The binder, a nanobody, covers two helical stretches of a DUF2703 domain-containing protein, along with the loop after one and the short tail after the other. This surface mixes glutamate, lysine and arginine with small alanines and glycines.

Target sequence: MKVRFFYSEDCPSHDEALERLRKVMGEEGIRDEIEVVRVDSSEDAEKLKFIGSPTLLINGRDIDPPTNPYYALTCRAYRLEDGRISPLPSETMIRKAIRKAAAEGS

Starting nanobody: QVQLVESGGGLVQAGGSLRLSCAASGITSSRFGAAWYRQDPGKQRALVARIFSDGSTYYDDSVKGRFTISRDNAKNTVHLQMNSLKPEDTAVYYCNAAFSGDDDYYWGQGTQVTVSS

The predicted pose of the binder on its target:
């Protein structure tokens, strides 16, 4: 599976989010490499369709797809399963996306 | 609704074998990925083996060479052949599966495996 991680240096959560992604991938038996991409400018955010830091794509799909995407160099909020808002995706959210991708294949 | 039913658990002496089965019903697609997890008391479920929809497999290092995961897409069943069983293999084993075109993933009820010395 293809795993891509996009972040902005201006948003403090990205190191923890990347560690969480690596942990869950290991627990789920995923050995694929993570493509880590730093987004440095609003121009890059537009070109990459970046909706905020951090962004996790699995097989080209966002783990928490927006209904109305705006491409900007900004910090992202995730709606967790219990209704809380977090700057980080939960392990449950990441795990669900990985398991779905494992079923779908190419 | 999708249901997974595990079977084949039980009590076995160390060095023995068991074959776990997981049968899926209520599905709309036979393309799926599946896995076996184990749960020890007071711990989170841990991945034991996975079979991807493309047929590739993964095993936890503690079971490599002893356990084999397999799948019958026509029957929508998954098996875990457990050979050379050890007391530390004692746990509740859960089947987990996700099906193409379905946004959810599913768990079975679990089957107890007990390995006596």
């Amino acid at each position: 599976m293809k795993v891509r991680f996009f972040y902005s240096e201006d948003c403090p959560s990205h190191d923890e989010a990347l560690e969480r992604l690596r942990k869950v991938m290991g627990e789920e038996g995923i050995r694929d490499e993570i493509e880590v991409v730093r987004v440095d400018s609003s121009e890059d955010a537009e070109k990459l369709k970046f909706i905020g830091s951090p962004t996790l794509l699995i097989n080209g799909r966002d783990i928490d797809p927006p209904t109305n995407p705006y491409y900007a160099l900004t910090c992202r909020a995730y709606r967790l399963e219990d209704g809380r808002i977090s700057p980080l995706p939960s392990e449950t959210m990441i795990r669900k996306a990985i398991r779905k991708a494992a079923a779908e294949g190419s | 609704q999708v249901q997974l039913v595990e079977s084949g658990g039980g009590l076995v002496q160390a060095g023995g074998s068991l074959r776990l089965s997981c049968a899926a019903s209520g599905i709309t697609s036979s393309r799926f990925g599946a896995a076996w997890y184990r749960q020890d008391p007071g711990k989170q479920r841990a991945l034991v083996a996975r079979i991807f929809s493309d047929g590739s497999t993964y095993y936890d290092d503690s079971v490599k060479g002893r356990f084999t995961i397999s799948r019958d897409n026509a029957k929508n069943t998954v098996h875990l052949q457990m050979n050379s069983l050890k007391p530390e293999d004692t746990a509740v084993y859960y089947c987990n599966a996700a099906f193409s075109g379905d946004d959810d993933y599913y768990w079975g009820q679990g089957t107890q495996v007990t390995v006596s010395s």

Numbering runs sequentially along each chain and follows no antibody scheme. At the start, the binder's CDR1 and CDR2 loops meet target residues Ala102 to Gly105. CDR2 and the framework cover target Glu28 and its neighbors, while CDR3 faces target Lys96, Arg99 and Lys100. All structures and effects described here come from calculation, with nothing measured experimentally. Each step mutates the working design, meaning the best one so far.

## Step 1: Arg31 and Asp104

Mutating binder Arg31 to Asn and Asp104 to Glu lowers predicted affinity. Arg31, in CDR1, hydrogen-bonds to the backbone of target Glu104, while Asp104, in CDR3, only grazes target Lys96. The variant cannot be placed reliably on the target. Asparagine may be too short for that bond, but either mutation could be responsible.

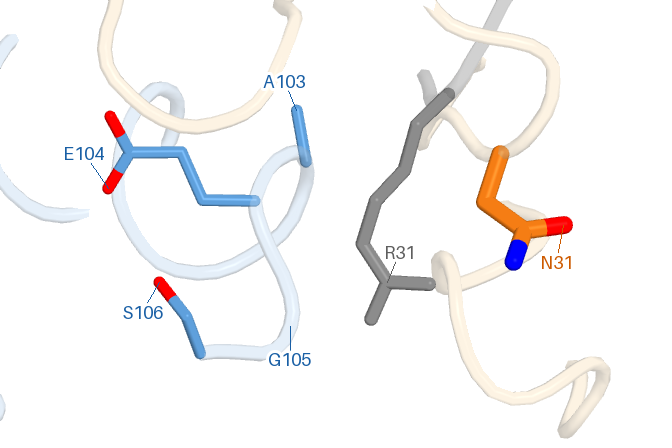
Binder Arg31 to Asn, with the old side chain gray, the new one orange and target Ala103 through Ser106 blue. Only one of the repeated predictions is pictured each time, with dashes for its possible hydrogen bonds; the text goes by what most predictions agree on, which may be fewer bonds.

## Step 2: Arg50 and Tyr58

With Arg50 to Asp and Tyr58 to Arg, both in CDR2, the nanobody is predicted to bind worse. Arg50 forms a salt bridge with target Glu28 and hydrogen-bonds to its backbone, and Tyr58 rests against target Gly29 and Arg31. The new contacts are uncertain, though each mutation would plausibly bring like charges together.

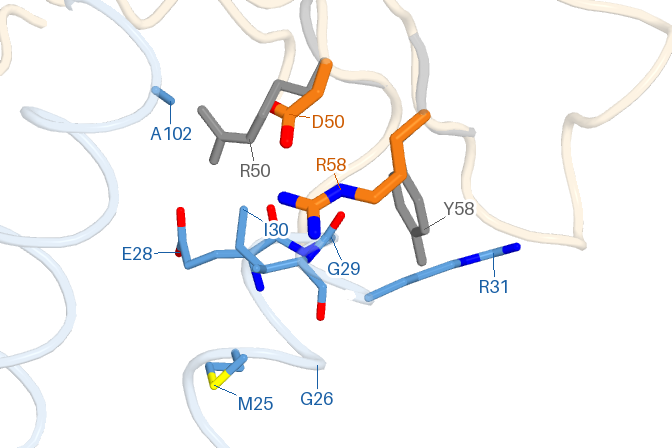
Binder Arg50 to Asp and Tyr58 to Arg, overlaid on the earlier pose near target Glu28, Gly29 and Arg31.

## Step 3: Arg50 and Asp103

The calculation disfavors binder Arg50 to Trp with Asp103 to Glu. Both original residues make salt bridges, Arg50 to target Glu28 and Asp103, in CDR3, to target Lys100. No dependable complex emerges. Tryptophan cannot supply the positive charge, while glutamate keeps its charge but changes the reach.

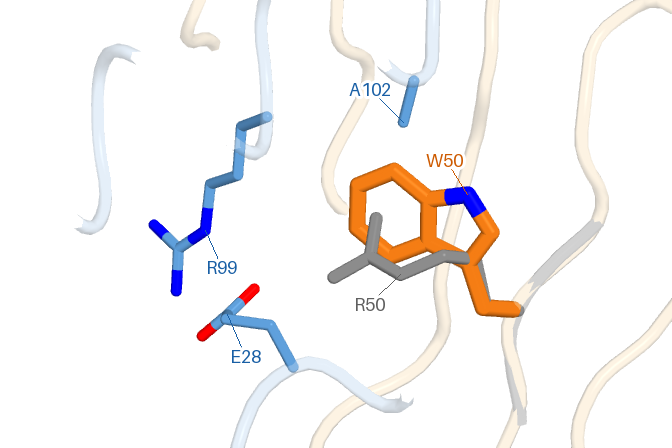
Binder Arg50 to Trp, superimposed on the earlier pose beside target Glu28, Arg99 and Ala102.

## Step 4: Asp104

Binder Asp104 to Thr, alone, is computed to be unfavorable. The aspartate has only a marginal contact with target Lys96, so contacts hardly explain why the variant lacks a clear binding mode. Its negative charge may suit this basic patch.

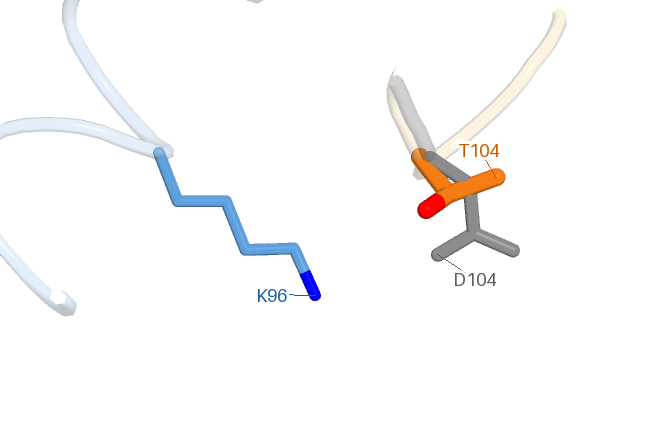
Binder Asp104 to Thr, laid onto the earlier pose near target Lys96.

## Step 5: Arg50

Predicted affinity is lower for binder Arg50 to Ser. Serine is short and neutral, so it cannot reproduce the salt bridge to target Glu28, and the variant's placement is unresolved. Here the cost belongs to position 50 alone.

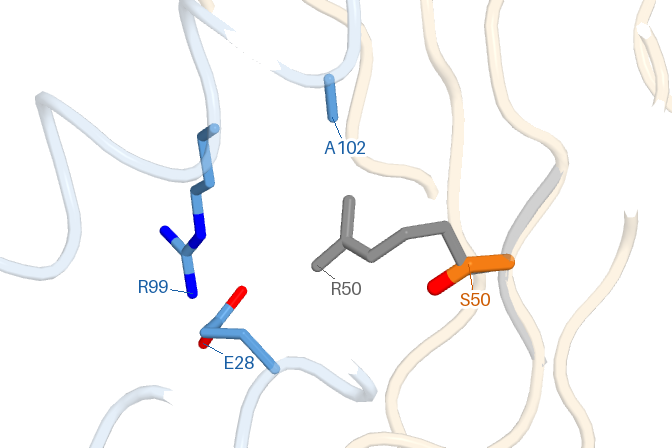
Binder Arg50 to Ser, overlaid on the earlier pose with target Glu28, Arg99 and Ala102.

## Step 6: Ser53

Changing Ser53 to Glu in CDR2 gives a nanobody predicted to bind worse. The serine nestles against target Ala103 and hydrogen-bonds with the target backbone at Ala102, Ala103 and Gly105. No trustworthy arrangement is found with glutamate, whose length and charge probably fit poorly among the carbonyls at a helix end.

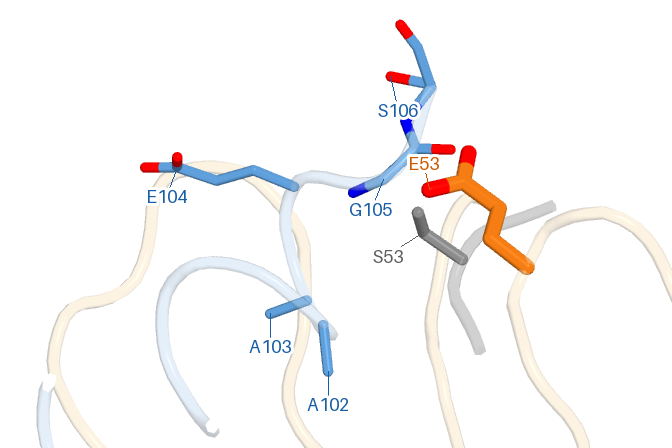
Binder Ser53 to Glu beside target Ala102 through Ser106.

## Step 7: Arg50

Binder Arg50 to Lys is disfavored by the calculation. Lysine keeps the charge that pairs with target Glu28, yet the variant has no well-defined position. This suggests that arginine's reach and branched hydrogen-bonding group matter for engaging both side chain and backbone.

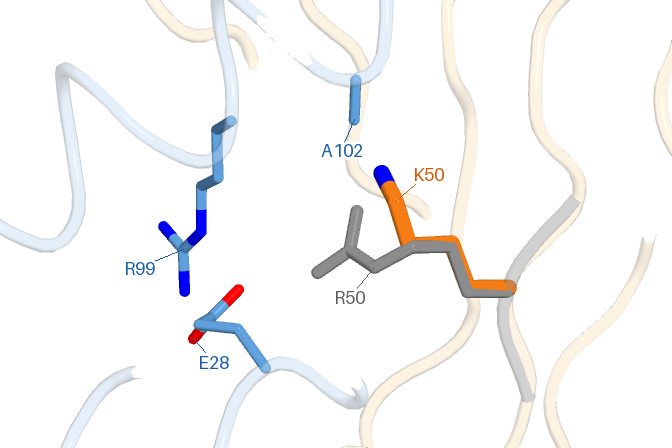
Binder Arg50 to Lys, placed on the earlier pose beside target Glu28, Arg99 and Ala102.

## Step 8: Arg31 and Asp104

Together, binder Arg31 to Lys and Asp104 to Glu are computed to be unfavorable. The model is too uncertain to show whether the bond to target Glu104 or the light contact with target Lys96 survives. Both charges are conserved, so shape seems to matter at one position or both.

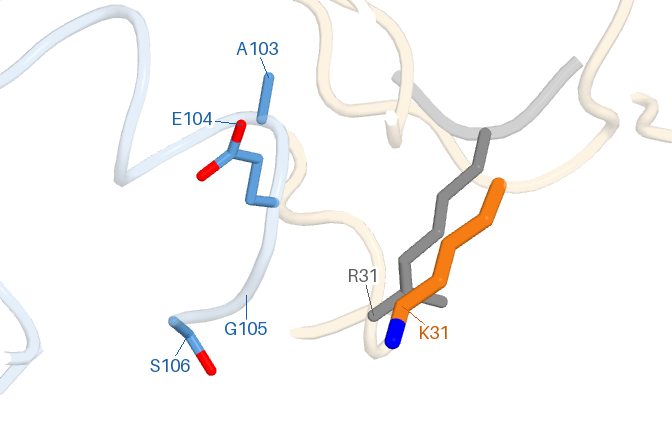
Binder Arg31 to Lys near target Ala103 through Ser106.

## Step 9: Arg31

The nanobody with Arg31 to Thr is predicted to bind worse. Threonine probably cannot reach the backbone of target Glu104 as arginine does, although its own contacts cannot be assigned. The starting sequence remains the working design.

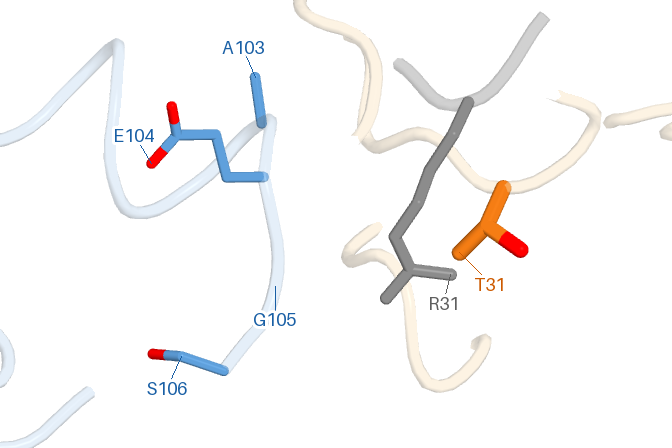
Binder Arg31 to Thr with target Ala103 through Ser106.

## Step 10: Asp54 and Tyr105

Predicted affinity is higher with binder Asp54 to Asn and Tyr105 to Leu, and both enter the working design. In CDR2, Asp54 has no steady partner, whereas Asn54 brushes target Gly105. In CDR3, leucine lies against target Lys96 and Arg99 as tyrosine does, and may suit their hydrocarbon stems.

Target Lys100 also changes partners, losing its salt bridge to binder Asp103 and gaining hydrogen bonds to the backbone of binder Phe99 and Asp102. Neither mutation can be credited separately.

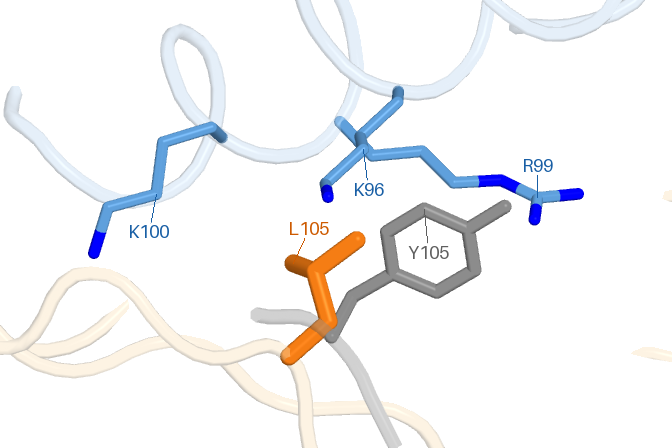
Binder Tyr105 to Leu with target Lys96, Arg99 and Lys100.

## Step 11: Gly33 and Asp104

Binder Gly33 to Asn with Asp104 to Tyr is strongly disfavored by the calculation. Gly33, in CDR1, lightly touches target Ala102 and Ala103, while Asp104 now has no consistent contact. The variant finds no convincing fit. A side chain at position 33 may crowd the helix, but the tyrosine could also contribute.

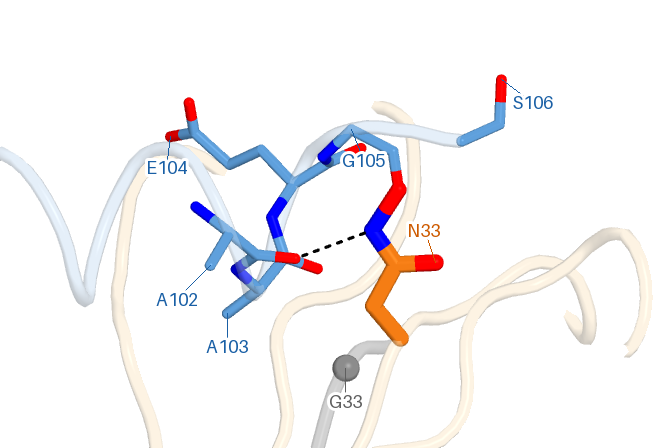
Binder Gly33 to Asn near target Ala102 through Ser106.

## Step 12: Ser53

Binder Ser53 to Ala leaves predicted affinity about the same, and serine stays. Both residues sit against target Ala103. Alanine loses the hydrogen bond to target Gly105 but gains one between its backbone and that of target Ala102. Taken with the glutamate result, this suggests that small size matters more than the hydroxyl.

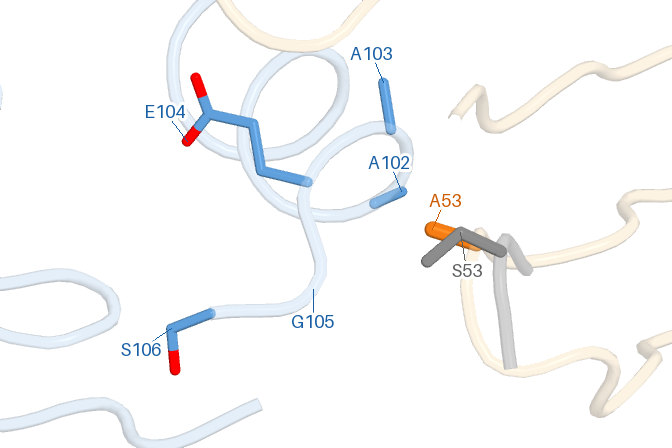
Binder Ser53 to Ala alongside target Ala102 through Ser106.

## Step 13: Gly33 and Phe52

With Gly33 to Ile and Phe52 to Tyr, the nanobody is predicted to bind far worse. Phe52, in CDR2, contacts target Ile30, Ala102 and Ser106, and Gly33 skims target Ala102 and Ala103. The variant's geometry is unreliable. Added bulk at 33 or a hydroxyl in a largely nonpolar contact could each be at fault.

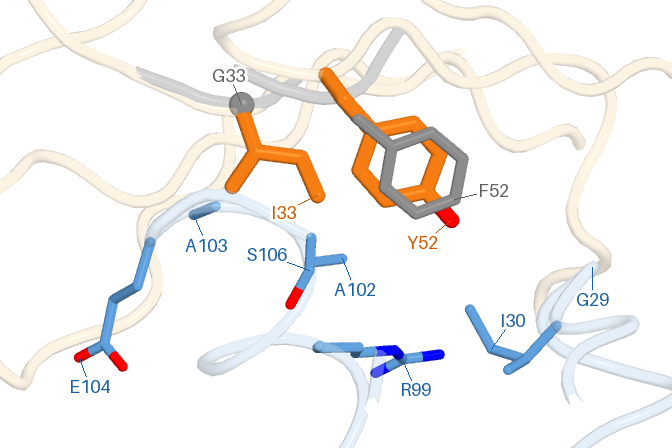
Binder Gly33 to Ile and Phe52 to Tyr, overlaid on the earlier pose near target Ile30, Ala102 and Ala103.

## Step 14: Gly33 and Leu105

Binder Gly33 to Ile with Leu105 to Tyr gives much lower predicted affinity. Leu105 lies along target Lys96 and Arg99, and the variant yields no credible contacts for comparison. Tyrosine fits there in the starting design, so suspicion falls on crowding at position 33, though that position is never mutated alone.

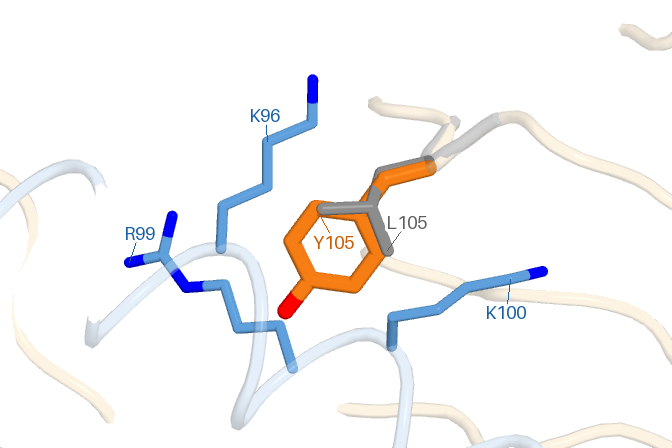
Binder Leu105 to Tyr, superimposed on the earlier pose with target Lys96, Arg99 and Lys100.

## Step 15: Ala97

The calculation favors binder Ala97 to Met, which joins the working design. Neither residue, at the base of CDR3, makes steady contact with the target. Elsewhere, binder Leu105 gains packing against target Lys100, and binder Tyr58 loses its contact with target Arg31. The effect appears indirect, perhaps through the way methionine supports the loop.

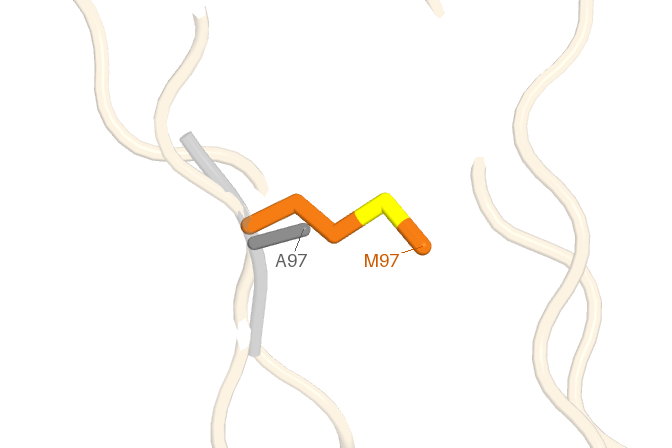
Binder Ala97 to Met, with no target residue close enough to draw.

## Step 16: Phe99 and Asp103

In CDR3, Phe99 to Asn with Asp103 to Glu is computed to be very unfavorable. Position 99 loses its faint contact with target Ala103, and Glu103 grazes target Lys96 as well as Lys100. Farther away, binder Arg31 loses its bond to the backbone of target Glu104. The local changes look too small to explain the result, so the loop may depend on a hydrophobic residue at 99 or the shorter acid at 103.

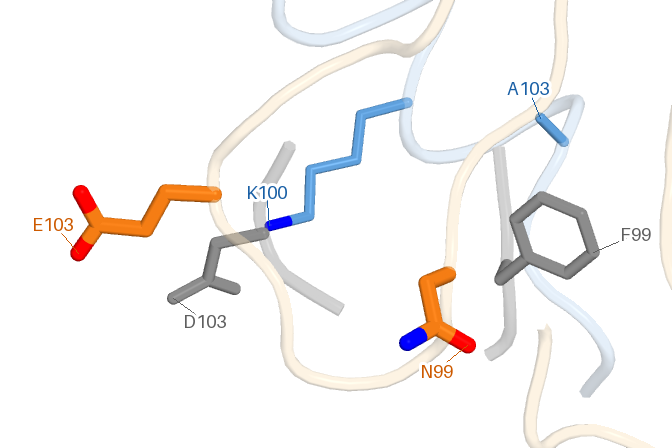
Binder Phe99 to Asn and Asp103 to Glu near target Lys100 and Ala103.

## Step 17: Ser56

Binder Ser56 to Asp is computed to be roughly neutral and is not carried forward. Neither side chain at this CDR2 position engages the target consistently, which may be why the added charge makes little difference.

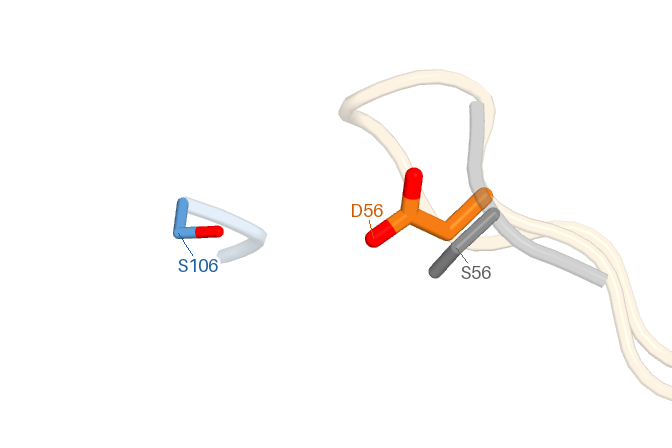
Binder Ser56 to Asp near target Ser106.

## Step 18: Phe99

With Phe99 to Ile, the nanobody is predicted to bind better, and the mutation is kept. In the working design Phe99 only brushes target Ala103, whereas Ile99 hydrogen-bonds through its backbone to target Lys100. The branched, still hydrophobic side chain may hold the backbone in a suitable shape for that bond.

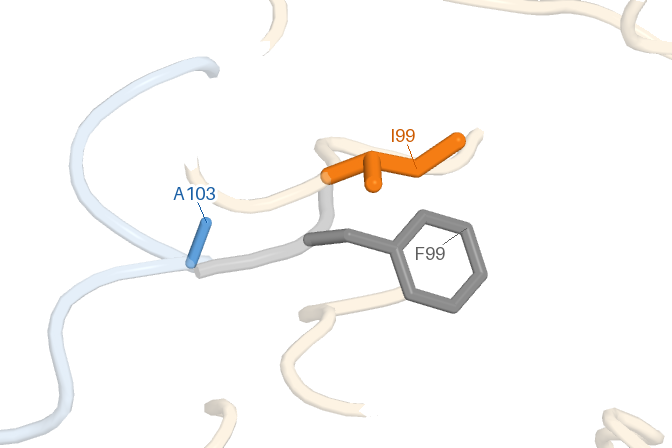
Binder Phe99 to Ile beside target Ala103.

## The resulting design

The best design overall: QVQLVESGGGLVQAGGSLRLSCAASGITSSRFGAAWYRQDPGKQRALVARIFSNGSTYYDDSVKGRFTISRDNAKNTVHLQMNSLKPEDTAVYYCNMAISGDDDLYWGQGTQVTVSS

It carries Asp54 to Asn, Ala97 to Met, Phe99 to Ile and Tyr105 to Leu. It is predicted to bind far better than the starting nanobody, and its interface is modelled with confidence.

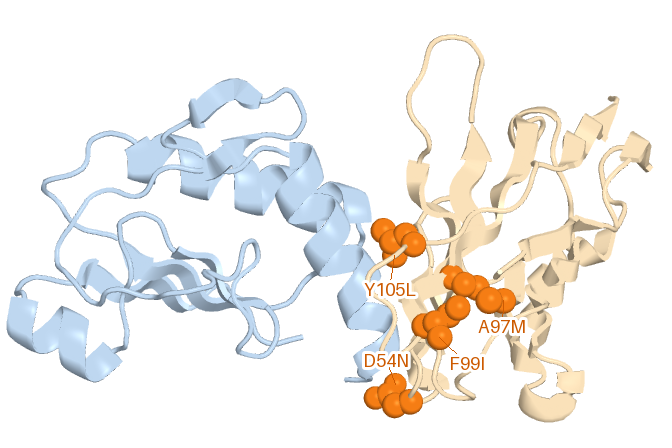
The whole final complex, with the target pale blue, the binder pale orange and the mutated side chains as orange spheres.

## What this target wants

Around target Glu28, the predictions favor arginine at binder position 50, where even lysine falls short. The untested framework residues Tyr37, Leu47 and Trp107 add contacts around target Glu28 and Arg99, and binder Asp61 pairs with target Arg31.

At the helix end around target Ala102 and Ala103, they favor binder Arg31 reaching to the backbone, Phe52 for packing, a small serine or alanine at 53 and probably glycine at 33.

Along target Lys96, Arg99 and Lys100, the favored binder offers Leu105 for packing and the backbone of Ile99 and Asp102 for hydrogen bonds, with Met97 apparently helping indirectly. The calculations argue against replacing binder Arg31 or Arg50, adding bulk at 33 or 53, or assuming that Asp104 is free to change because it makes so little contact.